Student: The target is a PRD domain-containing protein from Lactobacillaceae: MEVTKVFNNNVVLAKDGSQALVLIGKGIGFGKKPGQPITVTDEIDVYRPEAENWLKNFQEAVTSIPPEYFELASEIIKKASAALQTTFNSYLLIALADHIQFAIYRHQHDMDIRNELLWEIKRIYPREYAAGQDALQMTNQRFQVQLLPDEAGFIAMKFVENSMQGSTDRTTKEMTKLINGMLDIVQYQLGRPLDSDSLSFQRLLVHLRFFAQRTVMHVADPNGPDDDFLYDHVAQKYPQAFACAQKVTTFVTKSTARPVARGEQVYLTVHIQRLIAESNQ

The starting minibinder is: MKIPRRYFFEWLDEEGFNLISRAMKAIEEFRKNGGDPDLIEELVELIYEFIEAYTYDDDDDDDDVEALMEIFSKLDRLIYRIRRARRRR

The two are predicted to dock like this:
């Protein structure tokens, strides 16, 4: 096994034949240079790509995410795996490191995000929420910050969504079915494959994940149907995107027996319109 | 603003939704309980401006990002002004 890059004393990228690996362990990078051999021990955490695009995403992530976030993420994953008695998809390493860096950056710039689902996450996923609280405490201690308690909920959902055993959970299965169905409808209505590398697609996907969570966890906003001028505005201005959003809404309503608020339909329309505008360039 | 693009848009996607929701609630309150129609007209115009900027923003252009944040700030301040004026009634 050969080192390909040393990020710090504790985090290295390695290869075993043609397979890229992320290795995390105390001191494993000390005195190492690209091309040198490295031996994996039981004290070294090994993250293996499940797909080719994981390696691309990891390589991109490490150019912008300082290695200490990956160190903390690995510690959090190890502790959460033991506490929840589960294993996680290796995407959790990237997703958690990225989320923690983003949360700290937002907090330091007065751009905190509240978790609208915090109560529901505590209720539905109490064990994952407790693991999220532990992760938040570890984060605050490591980086000398005081992130909002809402972050425990965001971290908990990272555990839920990436748990290999959590796929048998009814709520997680329903969320996955909604997200996949909504993406299929968008792709069908636009008549072309969606570019998973585009920023507009990534933003749509993030929005669909939160929308699915709100829908499945039964968080409903009251509608003011007589005062909903913005809904009419986007329907007239973005008719193709609006028609697509209506198909998505119909699917969600049929699948869950729940109405979709008009405010949500506005945001769906806007995200789909961004995707249309990007494609026409 | 020297915020990485991805972090800015992830925040904006969530907080923009929250901001628009608060703006729509302010309009609903105006229709039920009255208020200053000039402020509400200004609010509606800012909502349209925000949606247009949000929909067609070039994420590689610092001027577009700054323009979007200026609209966001105007909306936030105007919602606050409308709420304060209502409380004085």
């Amino acid at each position: 096994m050969e080192v390909t890059k040393v990020f710090n004393n504790n985090v290295v990228l390695a290869k075993d034949g043609s397979q890229a690996l992320v290795l995390i362990g105390k001191g494993i990078g000390f005195g190492k240079k690209p091309g040198q051999p490295i031996t994996v021990t039981d004290e070294i955490d090994v993250y293996r790509p499940e797909a080719e695009n994981w390696l691309k995403n990891f390589q991109e992530a490490v150019t912008s995410i300082p290695p200490e976030y990956f160190e903390l993420a690995s510690e959090i994953i190890k502790k959460a795996s033991a506490a929840l008695q589960t294993t996680f998809n290796s995407y959790l390493l990237i997703a958690l490191a990225d989320h923690i860096q983003f949360a700290i950056y937002r907090h330091q710039h007065d751009m905190d995000i509240r978790n609208e689902l915090l109560w529901e996450i505590k209720r539905i996923y109490p064990r994952e929420y407790a693991a999220g609280q532990d992760a938040l405490q570890m984060t605050n201690q490591r980086f000398q910050v005081q992130l909002l308690p809402d972050e425990a909920g965001f971290i908990a959902m990272k555990f839920v969504e990436n748990s290999m055993q959590g796929s048998t959970d009814r709520t997680t299965k329903e969320m996955t079915k909604l997200i996949n169905g909504m993406l299929d409808i968008v792709q069908y209505q636009l008549g072309r494959p969606l570019d998973s590398d585009s920023l507009s697609f990534q933003r749509l996907l993030v929005h669909l994940r939160f929308f699915a969570q709100r829908t499945v966890m039964h968080v409903a906003d009251p509608n003011g149907p007589d005062d909903d001028f913005l809904y009419d505005h986007v329907a007239q201005k973005y008719p193709q995107a609006f028609a697509c959003a209506q198909k998505v809404t119909t699917f969600v309503t049929k699948s869950t027996a729940r109405p979709v608020a008009r405010g949500e339909q506005v945001y769906l329309t806007v995200h789909i319109q961004r995707l249309i505008a990007e494609s026409n360039q | 603003m020297k915020i990485p693009r991805r972090y800015f848009f992830e925040w904006l996607d969530e907080e923009g939704f929250n901001l628009i929701s608060r703006a729509m609630k302010a309009i609903e309150e105006f229709r039920k309980n009255g208020g200053d129609p000039d402020l509400i007209e200004e609010l509606v115009e800012l909502i349209y401006e925000f949606i247009e900027a949000y929909t067609y923003d070039d994420d590689d252009d610092d001027d577009d990002v700054e323009a979007l944040m200026e609209i966001f700030s105007k909306l936030d301040r105007l919602i606050y002004r409308i709420r304060r004026a209502r409380r004085r009634r």

All structures and binding effects here are computed rather than measured.

Does R6E+G16Q+Y48K hurt binding?

Tutor: Yes, it is predicted to hurt badly, and no reliable pose emerges. In the parent, the starting design, R6 pairs with target D98, G16's backbone hydrogen-bonds to target Y267, and Y48 rests against target F229, L230 and H233. Any of the edits could be responsible.

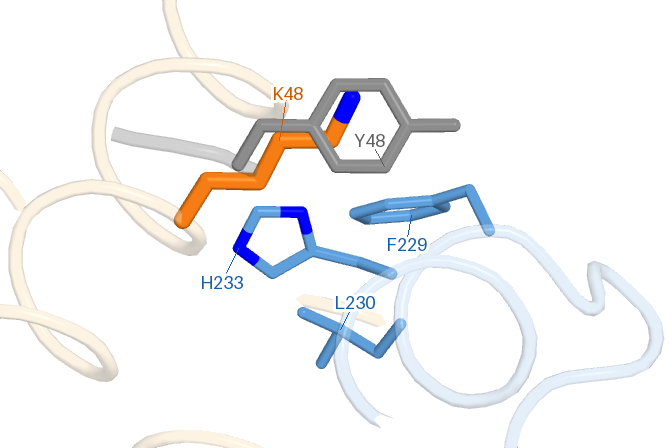
Y48K beside target F229, L230 and H233, with the old side chain gray, the new one orange and target residues blue. In every panel, a dashed line is a polar contact in that particular model; the description keeps to bonds found in a majority of the models.

Student: Could D13N+E15D+I20V boost binding?

Tutor: No, it is predicted to reduce it. N13 gives up the salt bridge to target R203, while D15 gains one to target R106 and V20 touches target Y267. The pose shifts, and binder K2 and I3 release target Y105.

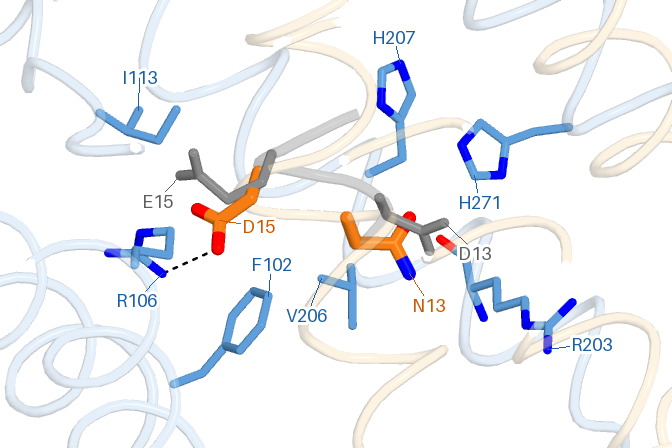
D13N and E15D near target R203, R106 and I113, with the old binder laid onto the new pose.

Student: Tell me what E28A does to affinity.

Tutor: It lowers predicted affinity. E28 only grazes target G224, whereas alanine meets target P225 and D227. Binder M24 and Y48 lose contact with target F229, which may matter, but the local contacts don't explain the drop.

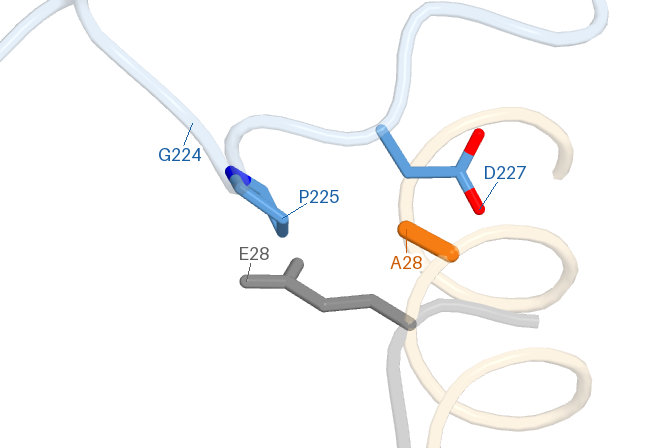
E28A near target G224, P225 and D227.

Student: What does I3M+F9H+E10D do to binding?

Tutor: It weakens modelled binding. M3 adds contact with target F102, and D10 no longer crowds the like-charged target D98. But H9, more polar than phenylalanine, loses target L199, a possible cost.

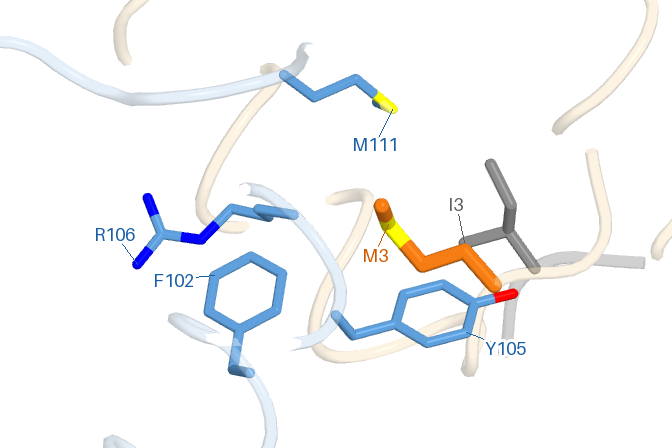
I3M among target F102, Y105 and M111.

Student: Would you expect F9Q+Y54D+D59I to help the binder engage?

Tutor: No, it is expected to hinder engagement severely; this candidate has no dependable placement. The edits remove F9's ring from target L199 and R203, Y54's ring from target V270 and H271, and D59's salt bridge to target R274. Their separate costs are unknown.

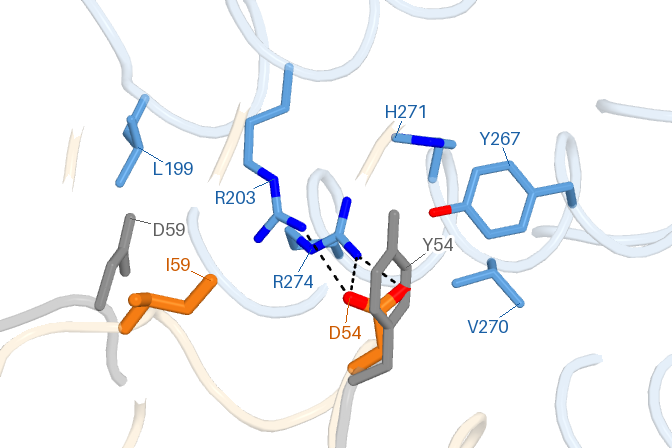
Y54D and D59I with target L199, V270, H271 and R274.

Student: True or false: the W11E candidate binds less tightly than the parent.

Tutor: True, far less tightly in the prediction. W11 lies against target R106, M111 and I113 and hydrogen-bonds to M111's backbone. Glutamate instead meets target H99, F102 and K158 in a shifted pose. The large indole ring apparently anchors this end of the helix.

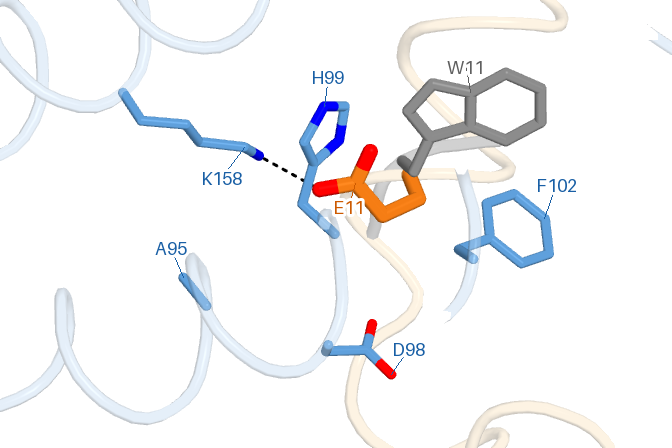
W11E near target H99, F102 and K158, with the old binder laid onto the new pose.

Student: Does Y7V+E15D+I20M hurt binding?

Tutor: Yes, the model says it does. Valine still touches target F102 but loses tyrosine's hydrogen bond to target Q101, a plausible cost. D15 stays against target I113, and M20 meets target Y267.

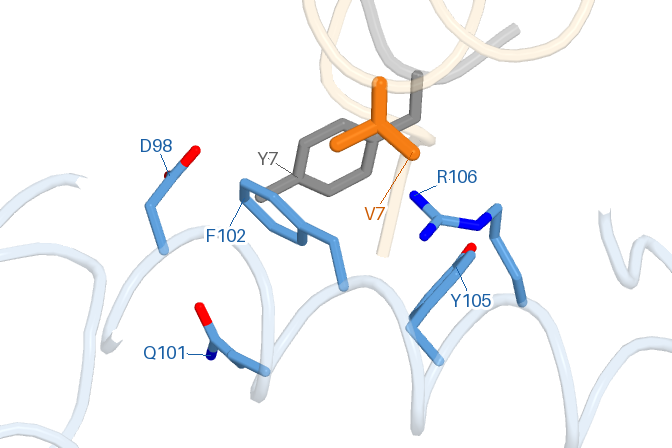
Y7V beside target Q101 and F102.

Student: Could F17V boost binding?

Tutor: No, predicted binding falls sharply, and no trustworthy pose remains. F17 sits against target Y267 and hydrogen-bonds to it through the backbone. Valine is smaller and less comfortable in a helix, so it probably supports that arrangement poorly.

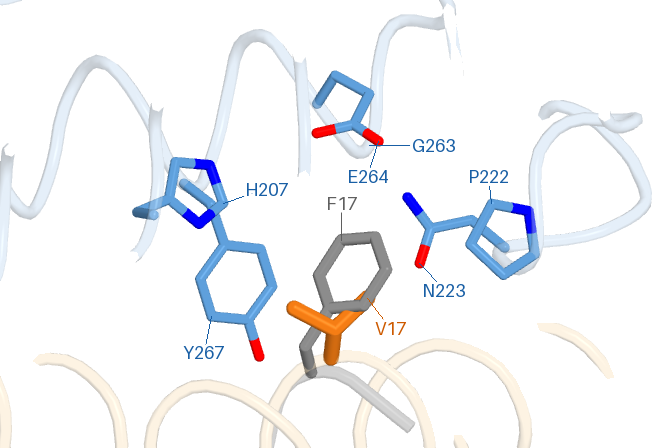
F17V near target H207 and Y267.

Student: Tell me what N18R+K25R+Y54F does to affinity.

Tutor: It raises predicted affinity, so this candidate becomes the parent. N18 only brushed target E116; arginine forms a salt bridge with it and hydrogen-bonds to target R114's backbone. R25 hardly reaches the target. F54 trades a hydrogen bond to target H271 for nonpolar contact, and binder D59 loses its pairing with target R274. R18 looks the likeliest contributor, though it isn't tested alone.

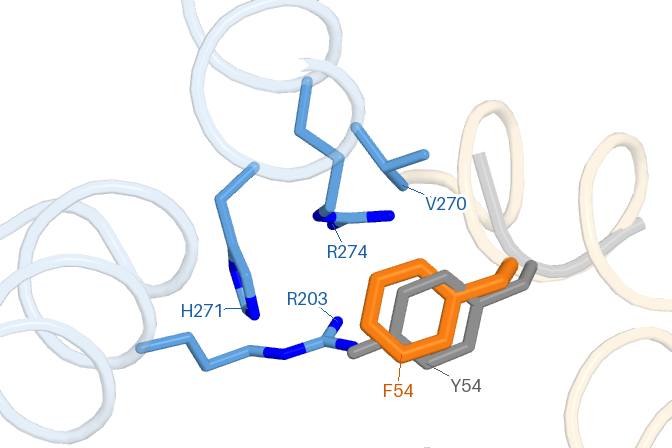
Y54F beside target V270, H271 and R274.

Student: What does I3A+Y7F+F54Y do to binding?

Tutor: It weakens computed binding. Y54 regains the hydrogen bond to target H271, but A3 falls short of target Y105 and M111, and F7 lacks the hydroxyl that bonded to target Q101. Those losses may outweigh any gain.

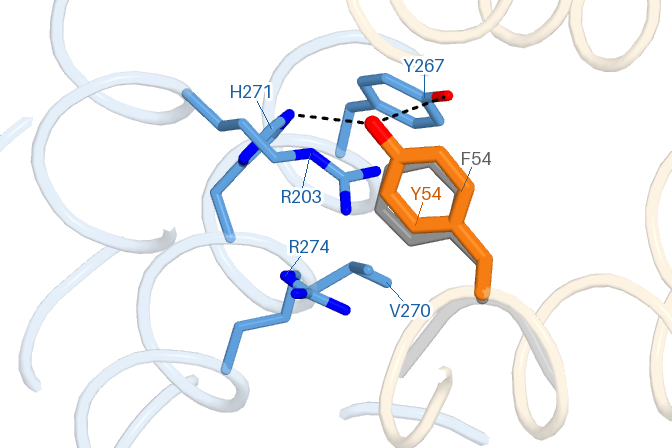
F54Y near target Y267, V270 and H271.

Student: Would you expect R6E alone to help?

Tutor: No, it is expected to hinder engagement greatly, and the model finds no convincing pose. Reversing the charge presumably turns attraction to target D98 into repulsion. This edit might also have been enough to sink the first candidate.

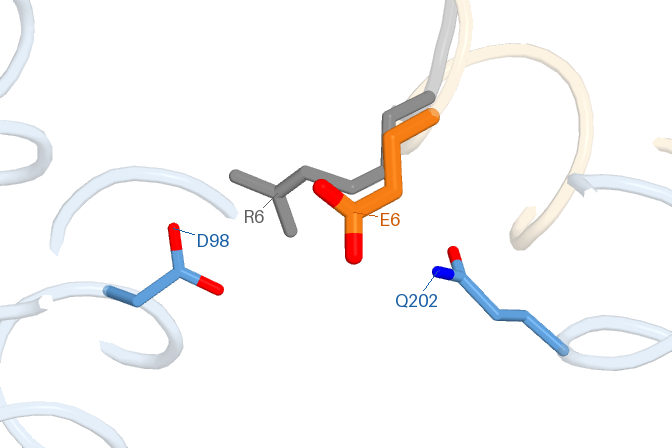
R6E near target D98 and Q202, with the variant laid onto the earlier design's pose.

Student: True or false: E15P+F17Y+E52Q binds less tightly than the parent.

Tutor: True, and the predicted loss is large. P15 loses a hydrogen bond to target R114's backbone and may distort the helix. Q52 gives up the salt bridge to target K237. Y17 gains a hydrogen bond to target E264, but the pose shifts and binder W11 leaves target I113.

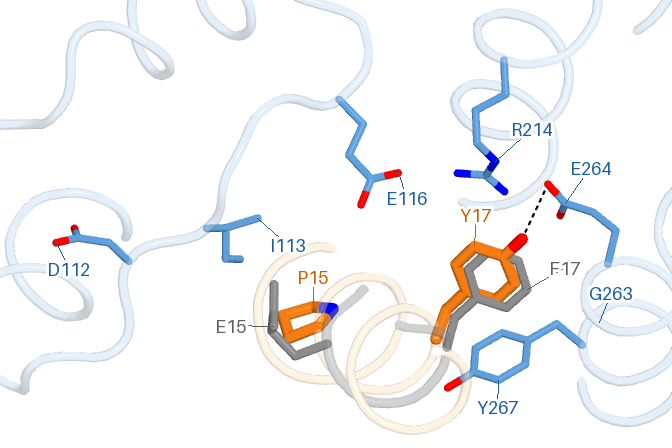
F17Y and E15P with target I113, E264 and Y267.

Student: Does E14Q hurt binding?

Tutor: No, it is predicted to help, and this candidate is the new parent. Both side chains lie against target I113 and F210, and a neutral amide is probably easier to bury there than a charge. Binder F17 also gains contact with target H207 and H271.

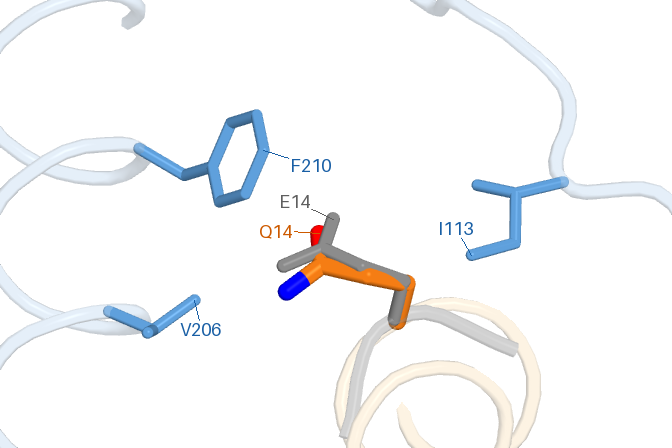
E14Q beside target I113, V206 and F210.

Student: Could K2F+D13E+S21M boost binding?

Tutor: No, modelled binding drops. F2 loses the backbone hydrogen bond to target Y105. The longer E13 swaps the salt bridge to target R203 for hydrogen bonds to target H207 and H271. M21 touches target G263 but drops serine's hydrogen bond to target Y267. The blame can't be divided.

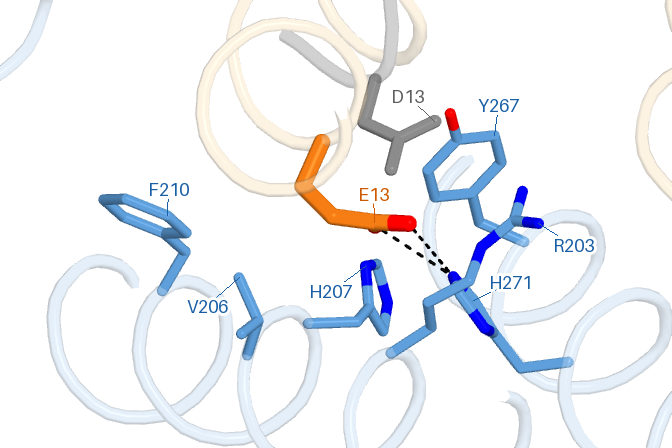
D13E among target R203, H207 and H271.

Student: Tell me what R6E+D13E+F17Y does to affinity.

Tutor: It lowers predicted affinity steeply. E6 sits near the like-charged target D98, E13 again leaves target R203, and Y17 moves from target Y267 to R214 and E264 as the pose shifts. Given its earlier result, R6E could account for much of this.

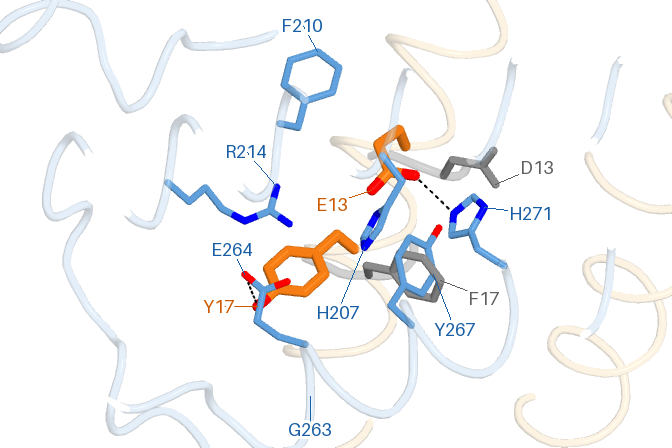
F17Y and D13E with target H207, R214, E264 and Y267.

Student: Which design comes out best?

Tutor: The one carrying E14Q+N18R+K25R+Y54F, predicted to bind far better than the start, with a confidently modelled interface: MKIPRRYFFEWLDQEGFRLISRAMRAIEEFRKNGGDPDLIEELVELIYEFIEAFTYDDDDDDDDVEALMEIFSKLDRLIYRIRRARRRR

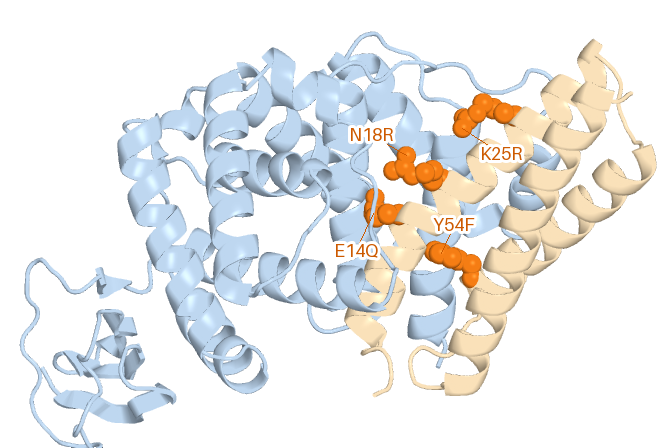
The final complex, with the target pale blue, the binder pale orange and the changed side chains as orange spheres.

Student: So what does this target want from a binder?

Tutor: The clearest evidence comes from single edits. The predictions favor binder R6 opposite target D98, W11 against target M111 and I113, F17 against target Y267, and neutral Q14 beside target I113 and F210. They also prefer glutamate to alanine at binder position 28, for unclear reasons.

Combined edits more tentatively support binder R18 reaching target E116, D13 pairing with target R203, Y7 bonding to target Q101, bulky nonpolar residues at 3 and 9, and an aromatic ring at 54. Binder M24, I27, V44, I47 and Y48 cover target F229 and L230 in the final model, though none is tested alone.

The predictions argue against acids at binder positions 6, 11 and 14, against shrinking F17, and probably against proline within the first helix. A new salt bridge or hydrogen bond is no guarantee: several candidates gain one yet fare worse as established contacts slip away.